User: The target is an EthD domain-containing protein from Marasmiaceae: MLFQKFYLLLMGAAAALASDCQEEAAPTWRTDRVRLAGVLKRKEGLTYEEFLTHWLSHGELFKTTNMSKSVLRYDEMPINGTISQMLKSTGALTFDGYDGIALFEGNSYDELLGVLSSPEHEEIIAPDEEKFLTRNATIIIPLDFATILDRDAE

The starting nanobody is: QVQLQESGGGLEQAGDSLRLSCAASGLTLSLATMGWFRQAPGKEREFVAYITGFEGRTYYTNSVKGRFTISRDNAKNTVYLQMNSLKPEDTAVYYCARLFRFSGGATVEDVDYWGQGTQVTVSS

Structure prediction before any mutation:
């Protein structure tokens, strides 16, 4: 009787520990998380440094919105022009004509696409984007993913 | 300007059916997740159902599952709640809502736009 209760508690703890070690198990394509990328071209007439300054300010503005609450992770990833040029000099193909990638992660495409259809997007976010982006050049990429290696999570 | 306008509320007898409508303006439903909440007298506003915009998935609170059906007509920019087998416990003000967040249910904290509400009263 007491052994069965103790055994059940150990099985519960083992299940929790197995769940906590998920990054070491064989990865699978996630069905509980999705990503959406925006590939961004800066507005004509801006320097790269002006673009970066506007973009960071834009990220702070996004955080103040209600629609941002459905986003689990938002990264602003400028394309490094110096490194891109060095890679080209080795004969590698590089992604040209764009200046950065905005990456959003959320629980579903319905939630992330809901950000784009939010009235806040048209009222707050889109007008601010006009200050530093060529908005009609933005490419939207829906991305499924699996994390293969994440040493920082250890 | 986002406006959500409910209609179709009224006085019904237990066992009857009623369909609520929510007409949206300033918002395109085909990408929006829409839901219904209700508030009974003296109670907090509670989640009833939602339908997601892009994938059209539905979720219902347990007390209405099998009796209520949420749907939408994107051409009319309108969301519906078909309420069958009404019970006195369904008596409440029903609110149409836009959800920016949802995961197997919703709370009032997940709503960014509310309608004005429509009263449903179910007598025994």
């Amino acid at each position: 009787m007491l052994f069965q209760k103790f055994y059940l508690l150990l099985m519960g703890a083992a299940a929790a520990l197995a769940s906590d070690c998920q990054e070491e198990a064989a990865p699978t394509w996630r069905t509980d998380r999705v990503r959406l990328a925006g590939v961004l071209k800066r507005k004509e007439g801006l320097t790269y440094e002006e673009f970066l300054t506007h973009w960071l300010s834009h990220g702070e503005l996004f955080k103040t919105t209600n629609m941002s609450k459905s986003v689990l992770r938002y990264d602003e990833m400028p394309i490094n022009g110096t490194i891109s040029q060095m890679l080209k000099s080795t004969g590698a193909l590089t992604f040209d004509g764009y200046d950065g990638i905005a990456l959003f992660e959320g629980n579903s495409y319905d939630e992330l696409l809901g950000v784009l259809s939010s009235p806040e997007h048209e009222e707050i976010i889109a007008p601010d984007e006009e200050k530093f982006l060529t908005r009609n050049a933005t490419i939207i990429i829906p991305l499924d993913f699996a994390t293969i290696l994440d040493r920082d999570a250890e | 300007q986002v406006q959500l306008q409910e209609s179709g509320g009224g006085l019904e007898q237990a066992g009857d059916s009623l369909r609520l409508s929510c007409a949206a303006s300033g918002l395109t439903l085909s990408l929006a997740t829409m839901g219904w909440f209700r508030q009974a007298p003296g109670k907090e506003r509670e989640f009833v159902a939602y339908i997601t915009g892009f994938e059209g998935r539905t979720y219902y609170t347990n007390s209405v599952k099998g009796r209520f059906t949420i749907s939408r007509d994107n051409a009319k920019n309108t969301v519906y709640l078909q309420m069958n087998s009404l019970k006195p416990e369904d008596t409440a003000v029903y609110y149409c809502a836009r959800l920016f967040r949802f995961s197997g249910g919703a709370t009032v904290e997940d709503v960014d736009y509310w309608g004005q509400g429509t009263q449903v009263t179910v007598s025994s």

All structures and binding effects discussed here come from computational prediction, not laboratory measurement.

With residues numbered sequentially along each chain, what does F102P in the binder's CDR3 do?

Expert: Predicted binding is far weaker. Phe102 rests against the target's Asp110 and Glu111, and its backbone hydrogen-bonds to Glu111, but the mutant cannot be placed with confidence. Proline removes the aromatic ring and the backbone NH while constraining the loop, any of which could matter.

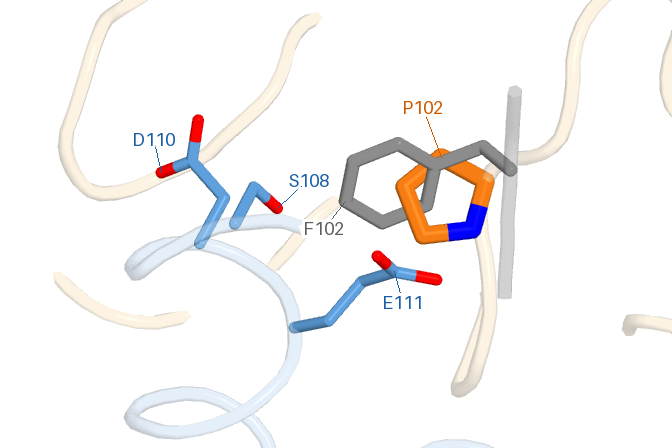
F102P beside target Ser108, Asp110 and Glu111, with the old side chain gray, the new one orange and target residues blue. These views use one predicted model apiece and draw its polar contacts as dashes; only those that persist from model to model count as bonds in the text.

User: What about G26F in CDR1, T52K in CDR2 and Y113N in CDR3 together?

Expert: They make predicted binding much weaker, and no reliable complex emerges. In the parent, Gly26 has no steady contact, Thr52 hydrogen-bonds to target Asp110, and Tyr113 lies against target Pro119. Lysine may be too long to replace threonine despite its complementary charge, but no single swap can be blamed.

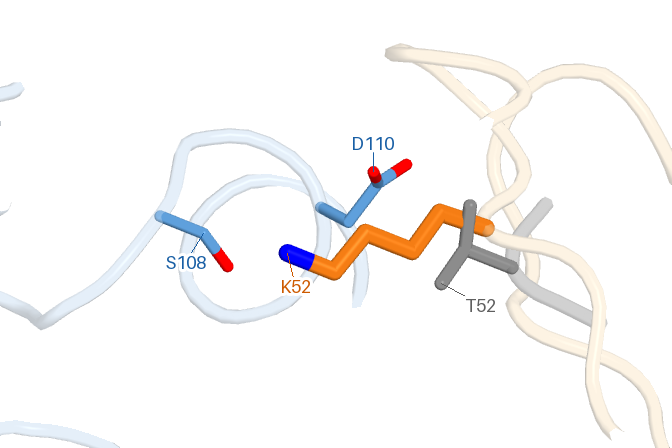
T52K with target Ser108 and Asp110.

User: How does F102H fare?

Expert: Far weaker binding is predicted, with the mutant's placement uncertain. Histidine keeps a ring and the backbone NH, but it is smaller and more polar, so it may cover target Asp110 and Glu111 less well.

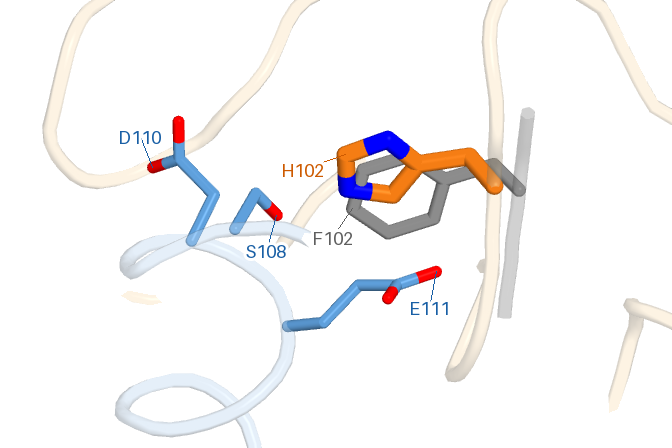
F102H near target Ser108, Asp110 and Glu111.

User: And F100E, in CDR3?

Expert: Predicted binding weakens sharply. Phe100 leans on target Lys69, and although glutamate could in principle form a salt bridge there, the mutant finds no convincing arrangement. Contact with the lysine's hydrocarbon stem may be worth more than matching its charge.

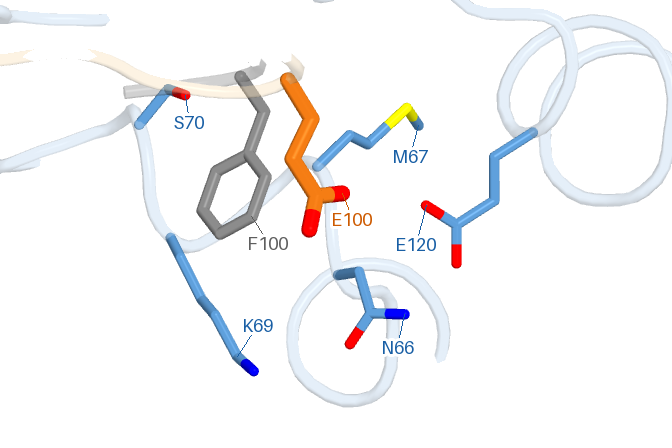
F100E among target Asn66, Met67, Lys69, Ser70 and Glu120.

User: What happens with F102W?

Expert: The mutant is predicted to bind more weakly than the parent, though the loss is smaller than with proline or histidine. Its contacts are uncertain. A large aromatic side chain perhaps partly replaces phenylalanine against target Asp110 and Glu111, while fitting less neatly.

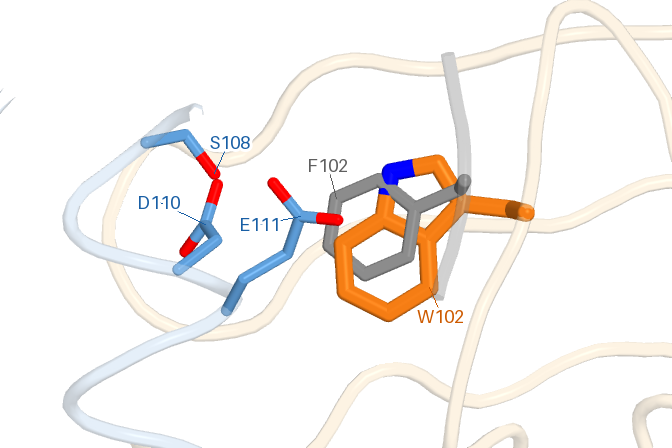
F102W next to target Ser108, Asp110 and Glu111.

User: What does D112F in CDR3 do?

Expert: It weakens predicted binding. Asp112 only grazes target Ser118, and the mutant has no dependable placement, so the contacts do not explain the loss.

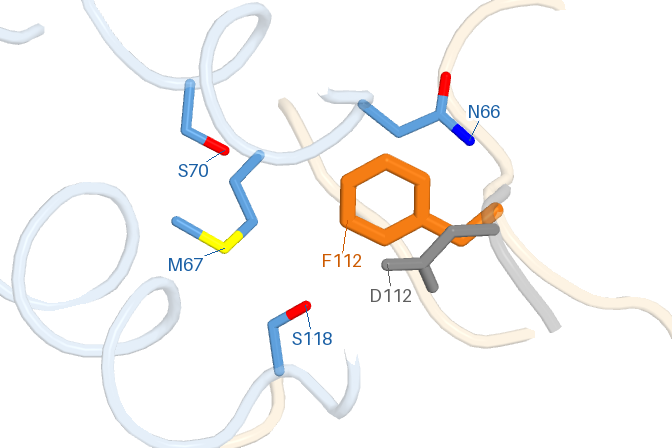
D112F with target Asn66, Met67, Ser70 and Ser118.

User: And R101Y, in the same loop?

Expert: Predicted binding is weaker. Arg101 makes only glancing contact with target Lys69, Ser70 and Glu111, and where the tyrosine would sit is unclear. Losing a positive charge near Glu111 may contribute.

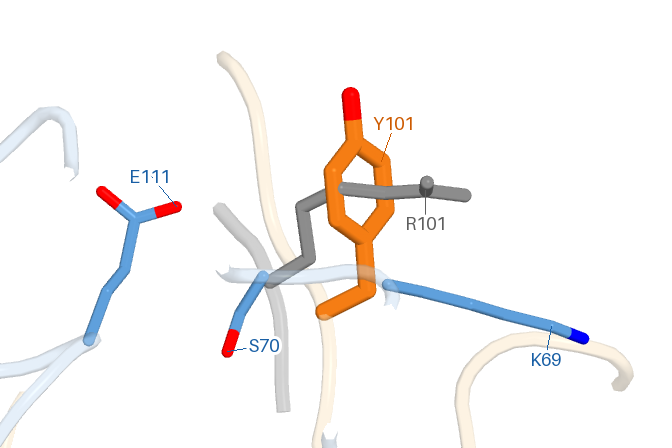
R101Y beside target Lys69, Ser70 and Glu111.

User: How about F54R in CDR2?

Expert: This swap leaves predicted binding far weaker, without a trustworthy complex. Phe54 lies against target Leu113 while its backbone hydrogen-bonds to target Asp110. A charged arginine is probably a poor partner for the nonpolar leucine, even with an acid nearby.

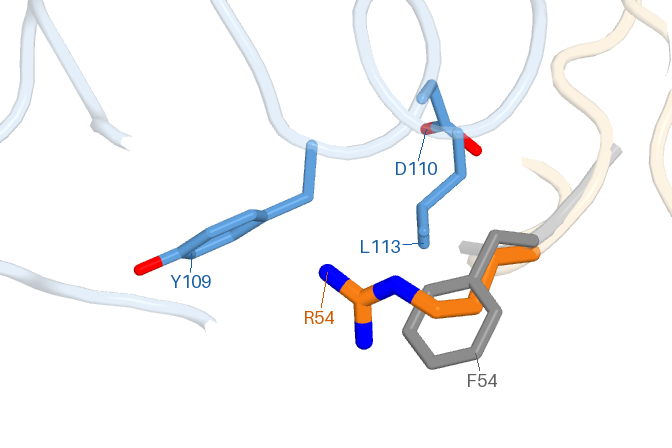
F54R, laid onto the parent's pose, with target Tyr109, Asp110 and Leu113.

User: What does R101T give?

Expert: Weaker predicted binding, and no clear picture of the new contacts. Both a small polar residue and a large aromatic one fall short here, suggesting that arginine's charge or flexible reach matters more than its light contacts imply.

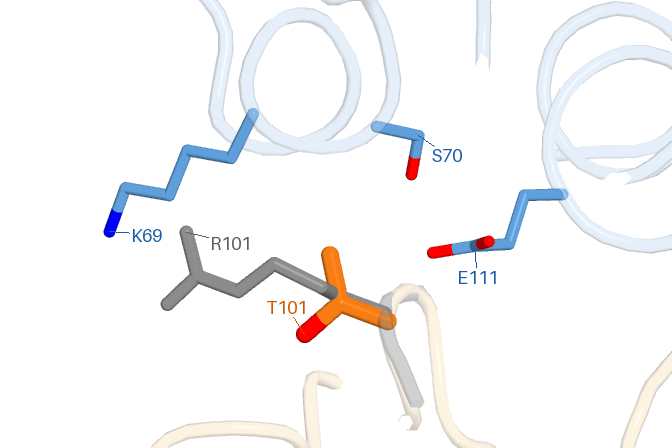
R101T near target Lys69, Ser70 and Glu111.

User: What about A32N in CDR1?

Expert: Predicted binding is stronger, and this mutant becomes the parent. Ala32 merely brushes target Ser117, whereas the longer, polar asparagine hydrogen-bonds to it, which plausibly explains the gain. Elsewhere, binder Phe54 settles against target Asp110 and binder Arg98 against target Pro119, while binder Leu31 loses its packing with Ser117.

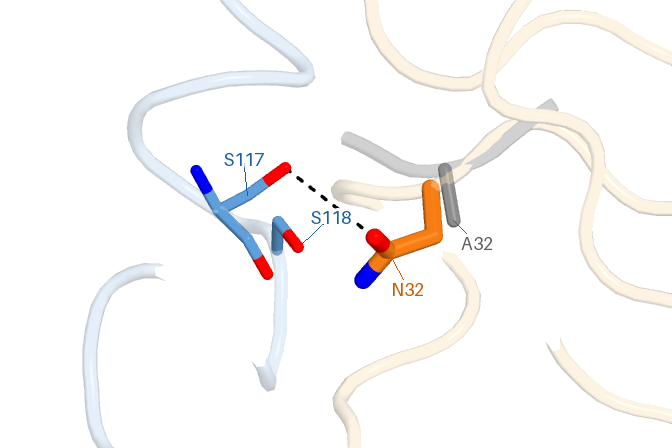
A32N with target Ser117 and Ser118.

User: How does S103T in CDR3 compare with that parent?

Expert: Predicted binding is essentially unchanged, so the swap is not kept. Ser103 has no lasting contact, and threonine's extra methyl brings only a faint touch with target Asn107 and Glu111. Binder Arg98 also loses its packing against target Pro119.

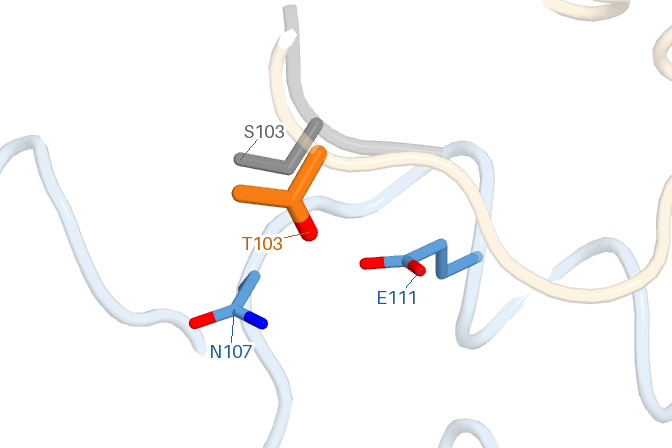
S103T beside target Asn107 and Glu111.

User: And L27M in CDR1?

Expert: It strengthens predicted binding and joins A32N in the parent. Leucine and methionine both rest on target Pro119, but the flexible, unbranched methionine may fit the ring better. Binder Asn32 also gains packing against target Ser117, while binder Phe54 gives up its packing against target Asp110, so the contacts leave the cause open.

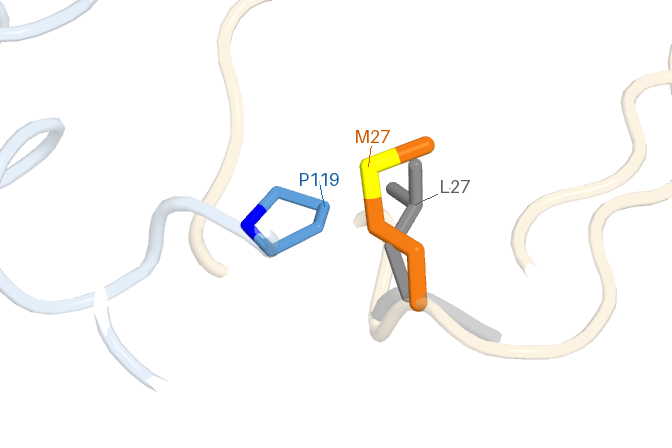
L27M next to target Pro119.

User: What does S103T do with Met27 in place?

Expert: Predicted binding stays about level. Threonine again just skims target Asn107 and Glu111, where serine has no steady contact, and the parent keeps Ser103.

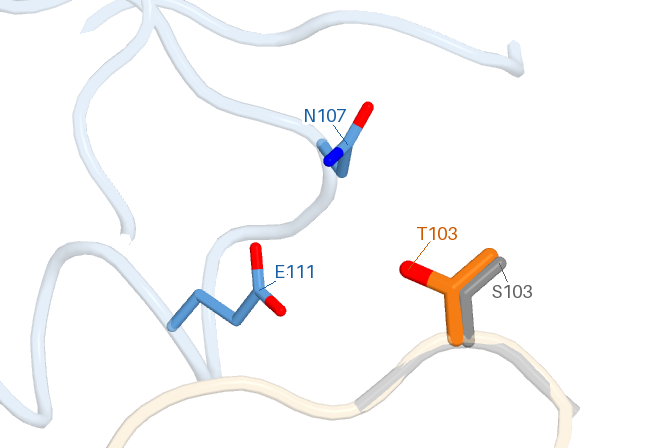
S103T with target Asn107 and Glu111.

User: What about F54Y in CDR2, combined with R98H and A106P in CDR3?

Expert: Stronger binding is predicted, and all three swaps pass into the parent. Tyr54 keeps the backbone bond to target Asp110 and the contact with target Leu113. It adds packing against target Ser117 and a hydrogen bond to Leu113's backbone, presumably through its hydroxyl.

His98 only grazes target Pro119, giving up arginine's bond to the backbone of target Gly114 and its packing against Ser118 and Pro119. Binder position 106 has no steady contact before or after.

Elsewhere, binder Arg101 now bonds to the backbone of target Lys69, and binder Ser103 meets target Asn107 and forms a backbone bond to Glu111. Binder Asn32 loses its earlier bond and packing with Ser117. Tyrosine is a plausible contributor, but no swap's share is isolated.

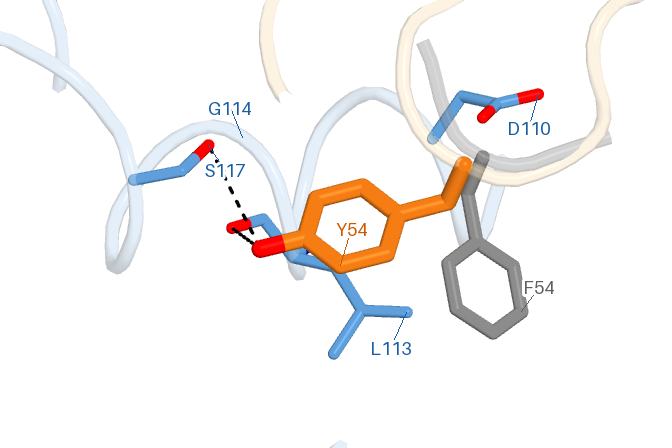
F54Y among target Asp110, Leu113, Gly114 and Ser117.

User: How do M27V, Y54K and F102V fare together?

Expert: Predicted binding is much weaker, so the parent stands. The swaps shorten the side chain at target Pro119 and remove the rings against target Leu113, Ser117, Asp110 and Glu111. The mutant cannot be positioned reliably. This fits earlier losses at binder positions 54 and 102, though the three effects cannot be separated.

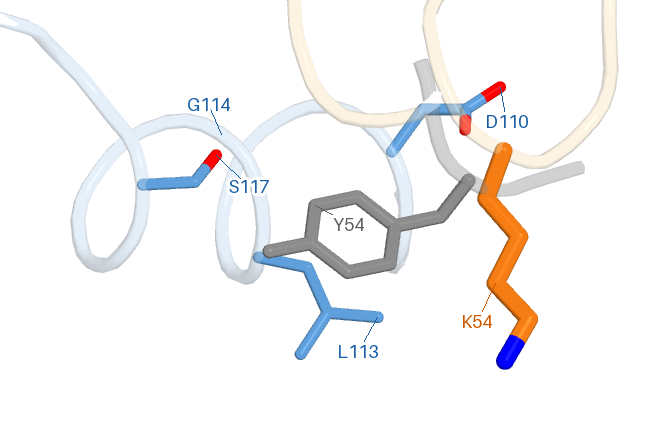
Y54K with target Asp110, Leu113, Gly114 and Ser117.

User: Which design comes out best overall?

Expert: The one carrying L27M, A32N, F54Y, R98H and A106P. Its predicted binding is far stronger than the starting nanobody's, with moderate confidence in the modelled interface.

Its sequence is: QVQLQESGGGLEQAGDSLRLSCAASGMTLSLNTMGWFRQAPGKEREFVAYITGYEGRTYYTNSVKGRFTISRDNAKNTVYLQMNSLKPEDTAVYYCAHLFRFSGGPTVEDVDYWGQGTQVTVSS

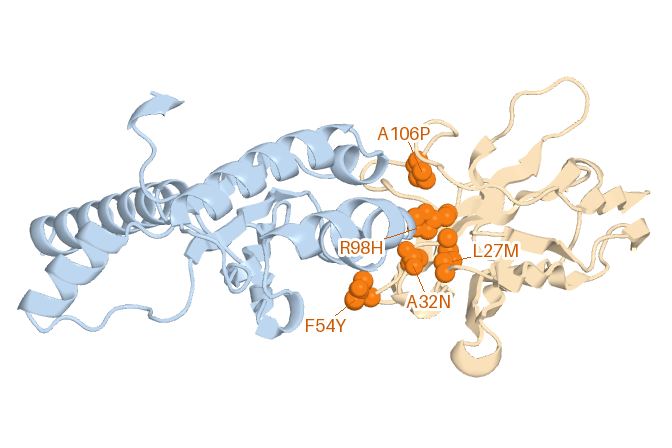
The whole final complex, with the target pale blue, the binder pale orange and side chains that differ from the start as orange spheres.

User: What does this target want from a binder?

Expert: The predictions favor aromatic rings against a largely helical site, even where it is charged: Phe102 on target Asp110 and Glu111, Phe100 on target Asn66 and Lys69, and Tyr54 on target Leu113 and Ser117. Target Pro119 takes nonpolar contacts from binder Val2, Tyr113 and Met27, with methionine preferred to leucine.

Hydrogen bonds surround these contacts. In the best design, binder Thr52 and the backbones of Tyr54 and Glu55 bond to target Asp110. Binder Asn32 reaches the backbone of target Ser117, Arg101 that of target Lys69, and Ser103 bonds to target Glu111.

The predictions disfavor trading a ring for a seemingly complementary charge at binder positions 54 and 100, replacing Phe102 even with another aromatic, exchanging Arg101 for tyrosine or threonine, and putting phenylalanine at 112. They lean toward keeping the rings and adding polar groups within hydrogen-bonding reach of the target.